A phenylalanine in a loop of the target, a DUF2384 domain-containing protein from Hyphomicrobiales, offers its aromatic ring to our nanobody. Around it lie other hydrophobic loop residues and helices carrying charged side chains.

The target: MSNEARAKRETADDGKEAGNFPAVLPPDFIVGSDRLDRLRQMGFSNDEIYAIVAPRRTLDRRIQTGRMLSAGESDRVLRLERVHEHAERTLGSRDKAGRWLRKENRALGGAIPIRLLESETGAYMVEEVLTRIDFGMFS

The starting nanobody: EVQLVESGGGLVQPGGSLTLSCAASGFTLRIDTMAWYRQAPGKKRELVAYISFSGLDAYMKSVKGRFTISRDNAKNSVYLQMNSLRAEDTAVYYCAASVGPLKRDYWGQGTLVTVSS

The two are predicted to dock like this:
Amino acid sequence: MSNEARAKRETADDGKEAGNFPAVLPPDFIVGSDRLDRLRQMGFSNDEIYAIVAPRRTLDRRIQTGRMLSAGESDRVLRLERVHEHAERTLGSRDKAGRWLRKENRALGGAIPIRLLESETGAYMVEEVLTRIDFGMFS
Amino acid sequence: EVQLVESGGGLVQPGGSLTLSCAASGFTLRIDTMAWYRQAPGKKRELVAYISFSGLDAYMKSVKGRFTISRDNAKNSVYLQMNSLRAEDTAVYYCAASVGPLKRDYWGQGTLVTVSS
Repeated sequence: MSNEARAKRETADDGKEAGNFPAVLPPDFIVGSDRLDRLRQMGFSNDEIYAIVAPRRTLDRRIQTGRMLSAGESDRVLRLERVHEHAERTLGSRDKAGRWLRKENRALGGAIPIRLLESETGAYMVEEVLTRIDFGMFS
Repeated sequence: EVQLVESGGGLVQPGGSLTLSCAASGFTLRIDTMAWYRQAPGKKRELVAYISFSGLDAYMKSVKGRFTISRDNAKNSVYLQMNSLRAEDTAVYYCAASVGPLKRDYWGQGTLVTVSS
């Protein structure tokens, strides 16, 4: 009767490769346009928000009407928040996280991490690099 | 020993309120993300809300505006304030925590919430 599938994970060092709850959010997780101000407070420029989340005209309309972001827009906002918080924890400060996200990265084949964040696949690659730094695989 | 212990479930009328609590103990590493899941009879477990260590929260659409997740990092506790409860909110609610660089997931045993007129 030892079949407690998840209760023993604290003794294994292999963890869950899927990461957090869940790796991809269900499509019904929707946020309001007020989260755009949070992204700015985290250090994202308007140009970055417009490139990754949605075009300026679309986001301006959301703000003016007080409407919720679409499912896709919400996903990108939540992804940016998640990745930035991960980078802050890994690198020790908001400033270091911001610089790291905007420099060419050799572990990513020369790609600039923030440019990868508009897709879940790109974000996964960026967070894998941060995880390797967490374990001391990159200095 | 790592534990997540939920409390606060019970029977409530539609339109009523409950506060669920989850106390985490035995963790030696910082708990990154805490979350509430629920599972209704015959259905798959679904994510209801989560909150990161720095307080970044998100909710499923059907509970947004009715439920509020919060955490107390000093107590390693997470809470779910549930307002305007509906019959479809009836489920076993599970606390979950993600810990460490590998994002290991830990689960509580669940607390039953029944919304019935």

Numbering runs sequentially along each chain. Every structure and outcome here comes from computation, with no experiment behind it.

That phenylalanine is target F21, and at the start the binder's CDR1, CDR3 and framework all touch it. Binder CDR2 lies against target F29 and hydrogen-bonds to target E85, while binder D32 forms a salt bridge with target R89. All substitutions are in the binder.

Q: Would you expect G100→L + P101→A, both in CDR3, to destabilise the complex?

A: No, the complex is likely stabilised. G100 has no steady contact, whereas leucine reaches target H86. Position 101 trades target D134 and F135 for F138, and in the shifted pose binder R30 gains a salt bridge with target E85. The added packing may help, though we cannot separate the two substitutions. This becomes our working design.

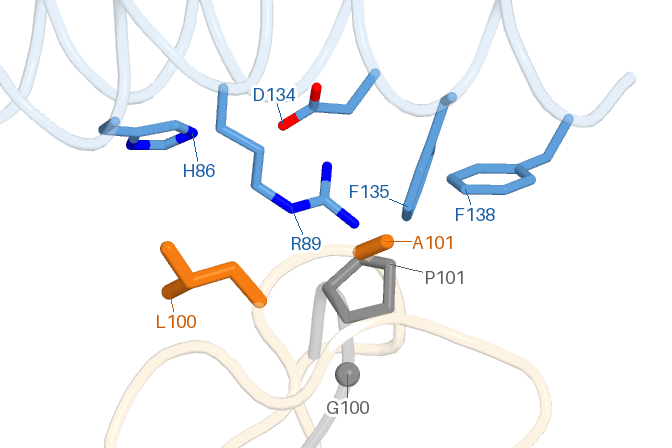
G100→L + P101→A near target H86, D134, F135 and F138, with old side chains gray, new ones orange and target residues blue. Dashes in these pictures mark polar contacts in a single prediction; some don't hold up in repeat predictions, and the text doesn't count them.

Q: Is predicted binding worse or better with L56→I + Y59→L in CDR2?

A: Far worse. Binder L56 rests against target R38 and E81, while Y59 only grazes the target's D28–I30 stretch. The variant cannot be placed reliably, so its contacts are unknown. Perhaps isoleucine, which branches nearer the backbone, fits poorly at 56. We keep the working design.

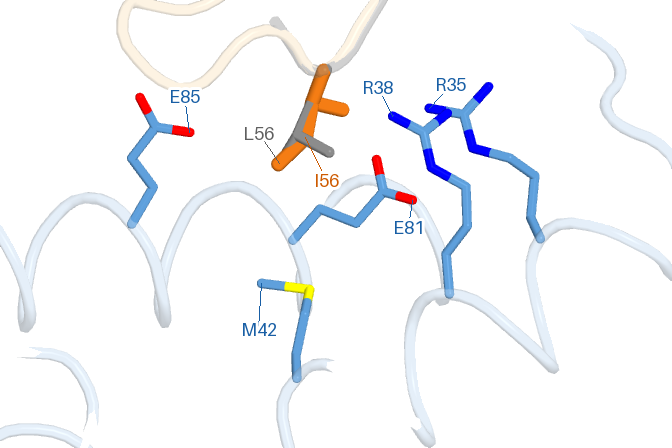
L56→I laid onto the working design's pose, near target R38, E81 and E85.

Q: What is your best estimate: does D57→S + L100→F strengthen, weaken or preserve binding?

A: Weakens, by this prediction. In CDR2, serine retains the backbone hydrogen bond to target R35. In CDR3, phenylalanine still meets target H86 and adds N20. But binder R30 loses its bridge to target E85, and binder Y50 leaves target F29. Those losses may outweigh the extra contact, and we drop the pair.

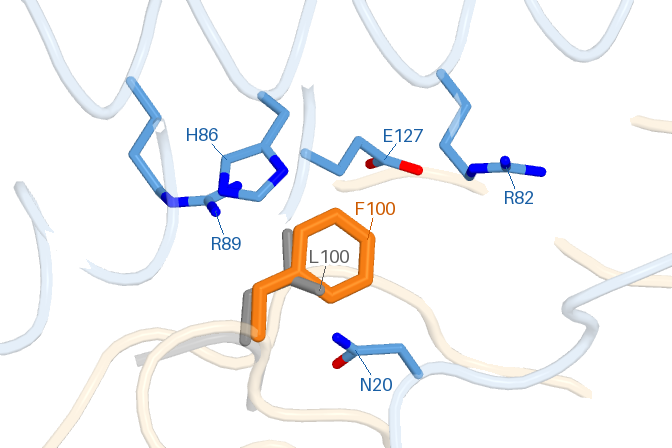
L100→F beside target N20, R82 and H86.

Q: Statement: L29→S + S98→I would impair recognition of the target. True?

A: Not true; recognition is predicted to improve. Serine at 29 gives up a CDR1 contact with target F138, while isoleucine at 98, in CDR3, offers target F21 more hydrocarbon. As the pose moves, binder L47 and Y50 also reach that ring, although binder A35 leaves it. Better burial of the ring is a plausible reason. Both substitutions join the working design.

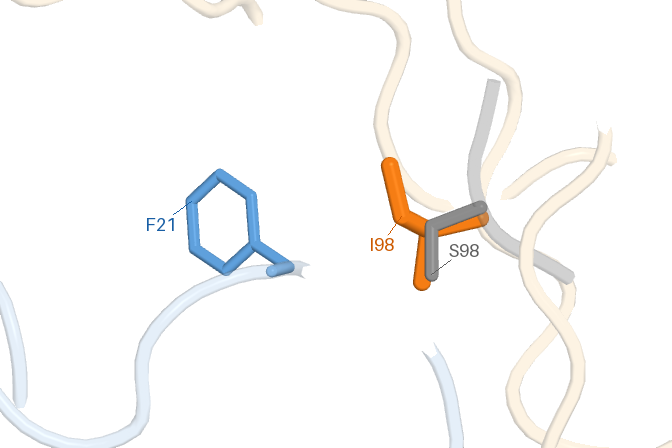
S98→I beside target F21.

Q: In which direction does D57→E + D105→T push predicted binding?

A: Nowhere; it stays about where it is. The hydrogen bond from 57 to target R35 uses the backbone and survives. In CDR3, threonine replaces aspartate's bonds to the backbone of target N20 and F21 with one to G19, apparently a fair exchange. The working design stands.

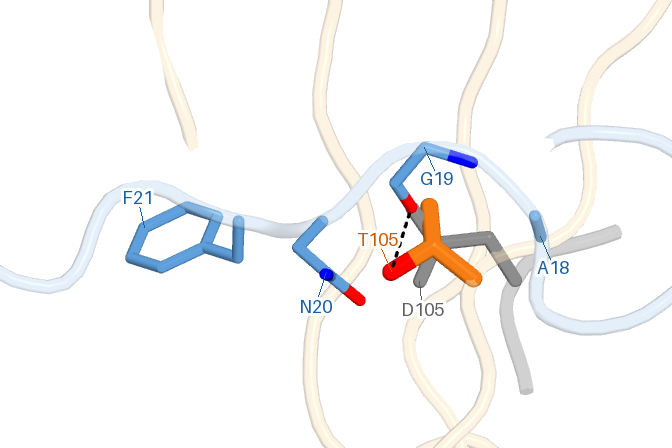
D105→T beside target G19, N20 and F21.

Q: Would you expect Y50→K + S52→N, in CDR2, to destabilise the complex?

A: Yes, it is likely destabilised, and greatly. Binder Y50 touches target F21, L25, F29 and R82 and hydrogen-bonds to the last, while binder S52 bonds to target E85. No dependable pose emerges for the variant. Lysine would remove the ring and put positive charge near an arginine, though asparagine may also contribute. We keep neither.

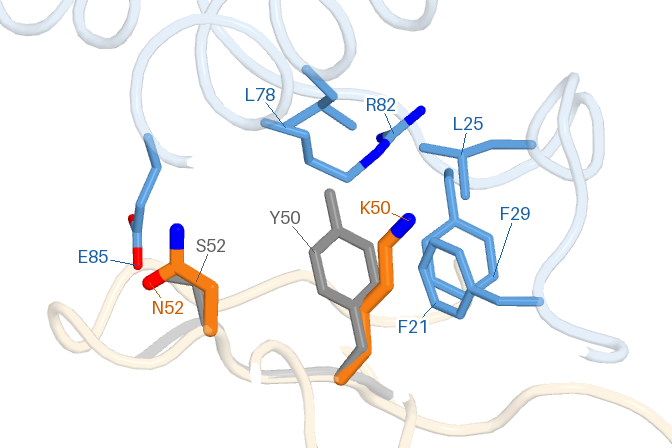
Y50→K + S52→N laid onto the working design's pose, among target F21, L25, F29, R82 and E85.

Q: Is modelled binding worse or better with F53→S + I98→T?

A: Worse. In CDR2, F53 makes a backbone hydrogen bond to target E85, whereas serine merely brushes target R89. Threonine at 98, smaller and more polar than isoleucine, hardly reaches target F21. The pose shifts, and binder R30 and Y50 lose their polar links to target E85 and R82. Either substitution could be responsible, and we set both aside.

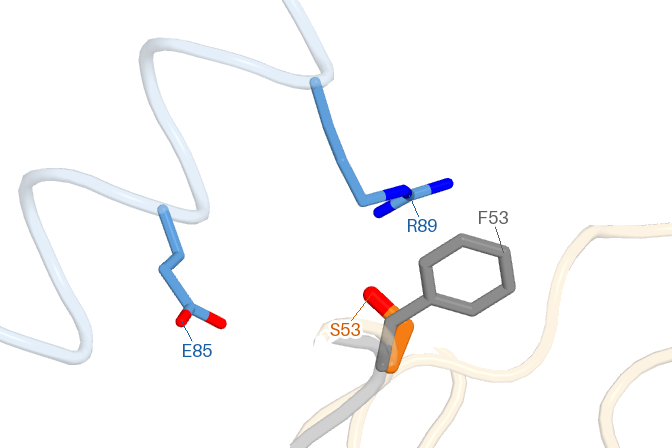
F53→S near target E85 and R89.

Q: Would you estimate that R104→T + D105→L, in CDR3, strengthens, weakens or preserves binding?

A: Weakens it greatly, by this computed estimate. Both new residues bond backbone to backbone with target G19, and binder W107 gains target E10. Yet leucine's side chain cannot replace aspartate's hydrogen bonds to the backbone of target N20 and F21. Links to target P22, R82 and E85 go too, so the new contacts seem poor compensation. The working design stays.

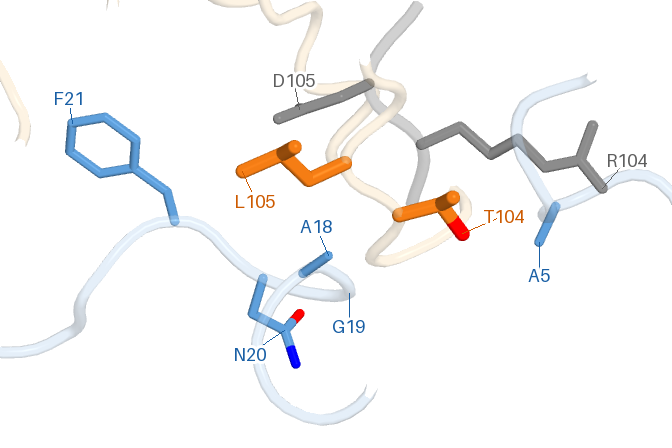
R104→T + D105→L near target G19, N20 and F21.

Q: Y59→R + R104→F would impair recognition. True or not?

A: Not true; predicted recognition stays roughly steady. Either residue at binder 59 only skims target D28 and F29, and neither at 104 holds a lasting contact, which may explain the tolerance. A few contacts elsewhere lapse as the pose moves, at no clear cost. We do not carry these forward.

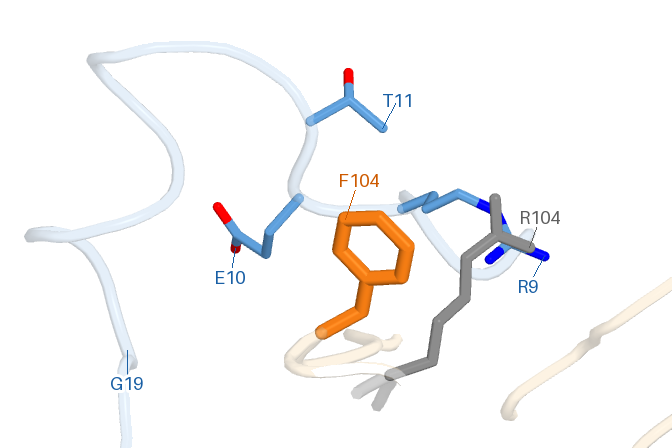
R104→F with target R9, E10, T11 and G19.

Q: Which way does R30→S + K103→G push expected binding?

A: Upward. In CDR1, R30 bridges to target E85 but also crowds the like charge of target R89. Serine hydrogen-bonds to that arginine instead, and binder F53 now settles against it. In CDR3, glycine surrenders lysine's salt bridge with target E128 and its packing against T131 and F135. Relief of repulsion may outweigh these losses, though the pair is tested only together. Both enter the working design.

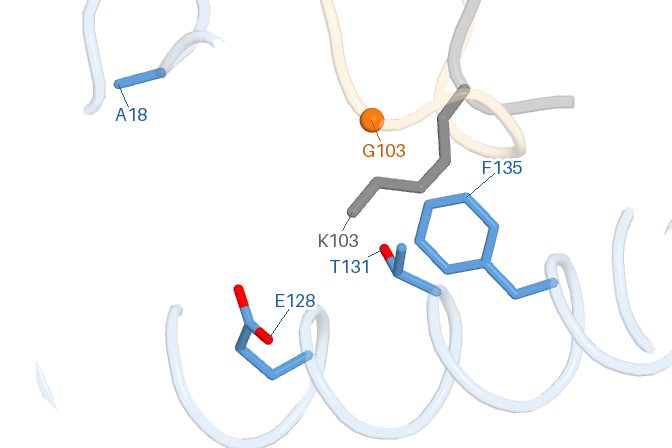
K103→G near target E128, T131 and F135.

Q: Would you expect S30→R + I98→L to destabilise the complex?

A: Yes, the prediction is a large loss of stability. Arginine brings positive charge back beside target R89, replacing a hydrogen bond. Leucine still touches target F21, but the pose shifts: binder L47 leaves that ring, Y50 loses its bond to target R82, and F53 leaves target R89. Charge and shape may both matter. We retain S30 and I98.

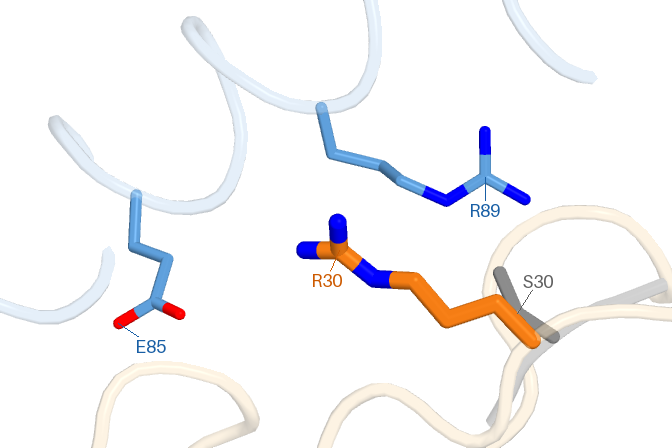
S30→R beside target E85 and R89.

Q: With D57→E + Y106→I, is predicted binding worse or better?

A: Worse. Position 57 keeps its backbone bond to target R35, and 106, in CDR3, loses only a glancing touch with target K8. The pose moves, but the contacts do not explain the decline. The working design is unchanged.

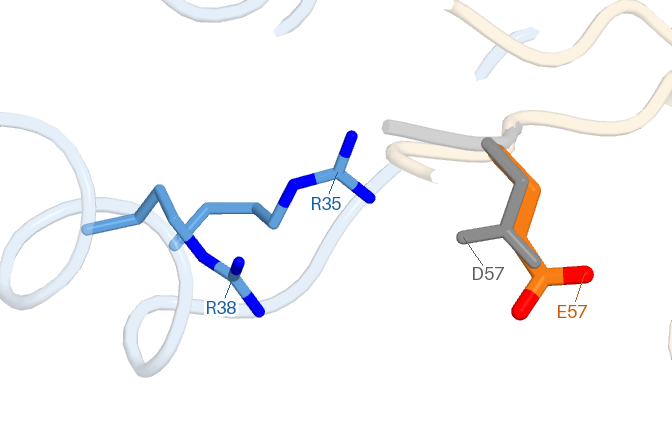
D57→E near target R35 and R38.

Q: Your best estimate, please: does A58→L + A101→M strengthen, weaken or preserve binding?

A: Weakens it sharply, by this prediction. A58, in CDR2, nestles against target F29 and L78, and A101, in CDR3, now lies against target D134. The variant has no trustworthy pose, so we can only infer that one or both sites lack room for a larger side chain. Both alanines stay.

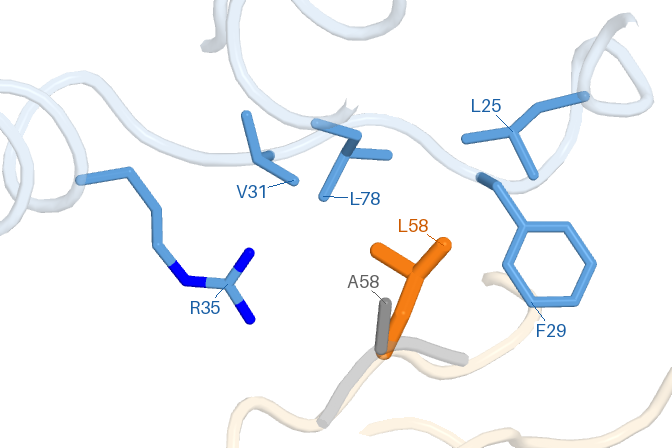
A58→L among target L25, F29, V31 and L78.

Q: Statement: S29→M + L102→Y would impair recognition. True?

A: True, recognition is predicted to be severely impaired. Binder S29, in CDR1, and L102, in CDR3, only graze target F138 and F135 respectively, and the variant cannot be placed with confidence. Such slight contacts do not account for so large an effect. We leave the pair out.

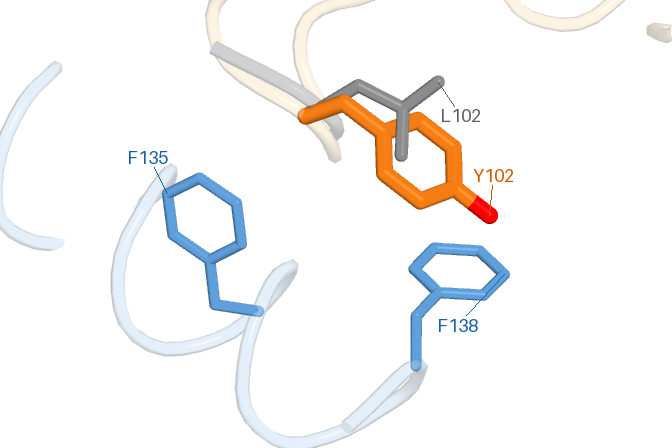
L102→Y laid onto the working design's pose, near target F135 and F138.

Q: In which direction does L102→F + G103→A, in CDR3, push modelled binding?

A: Nowhere much. The pose shifts, but phenylalanine skims target F135 as leucine does, and alanine, like glycine, finds no steady partner. The added bulk appears to go unused, and the working design holds.

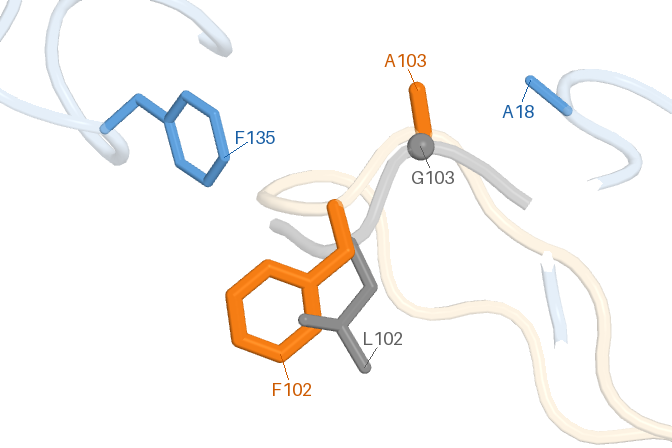
L102→F + G103→A with target A18 and F135.

Q: Would you expect Y50→R + L100→I to destabilise the complex?

A: Yes, it is likely far less stable. Binder Y50 spans target F21, L25, F29 and R82, while binder L100 covers target H86. As with lysine at 50, no reliable pose results. That suggests a cation suits this largely hydrophobic spot poorly, although each comes with a second substitution. We keep tyrosine and leucine.

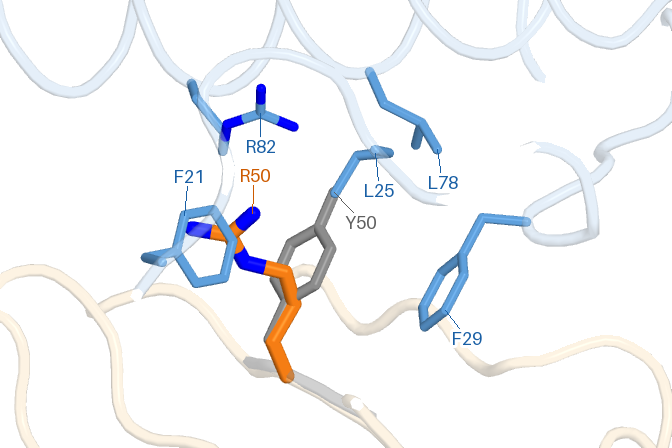
Y50→R laid onto the working design's pose, among target F21, L25, F29 and R82.

Q: Is predicted binding worse or better with A58→L + L102→I?

A: Far worse, and again the placement is uncertain. Binder L102 scarcely meets target F135, whereas A58 sits directly against target F29 and L78. Both designs with leucine at 58 fare badly, which points to crowding there without proving it. Neither substitution is kept.

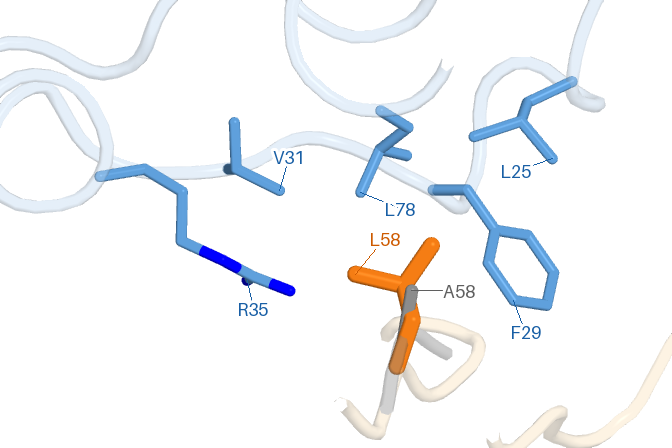
A58→L near target F29, R35 and L78.

The best design of the series carries L29→S + R30→S + S98→I + G100→L + P101→A + K103→G. It ranks far above the start, and its interface is predicted with confidence.

Its sequence: EVQLVESGGGLVQPGGSLTLSCAASGFTSSIDTMAWYRQAPGKKRELVAYISFSGLDAYMKSVKGRFTISRDNAKNSVYLQMNSLRAEDTAVYYCAAIVLALGRDYWGQGTLVTVSS

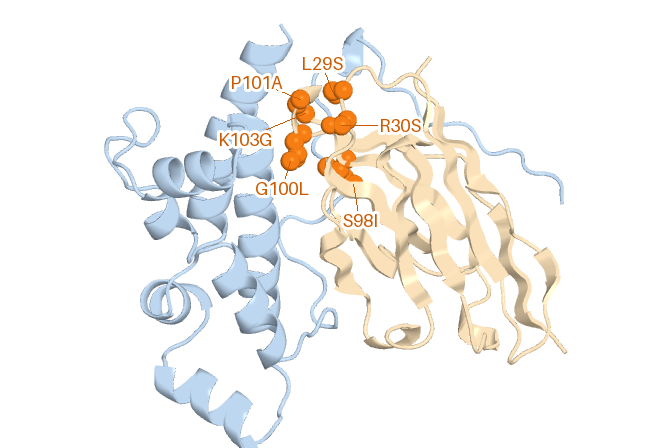
The whole final complex, with the target pale blue, the binder pale orange and side chains that differ from the start as orange spheres.

So what does this target want? The predictions favor hydrophobic cover for target F21 and F29, supplied by binder L47, M60, I98, an aromatic Y50 and a small A58, with binder L100 against target H86. They favor small hydroxyl side chains at binder 52 and 54 for target E85, and serine at 30 with aspartate at 32 for target R89. Binder 105 appears to need a side chain that can hydrogen-bond to the target's loop backbone, as aspartate and threonine do.

Since the substitutions come in pairs, the cautions remain inferences: the predictions favor avoiding positive charge at binder 30 and 50, bulk at 58, and a purely hydrophobic side chain at 105.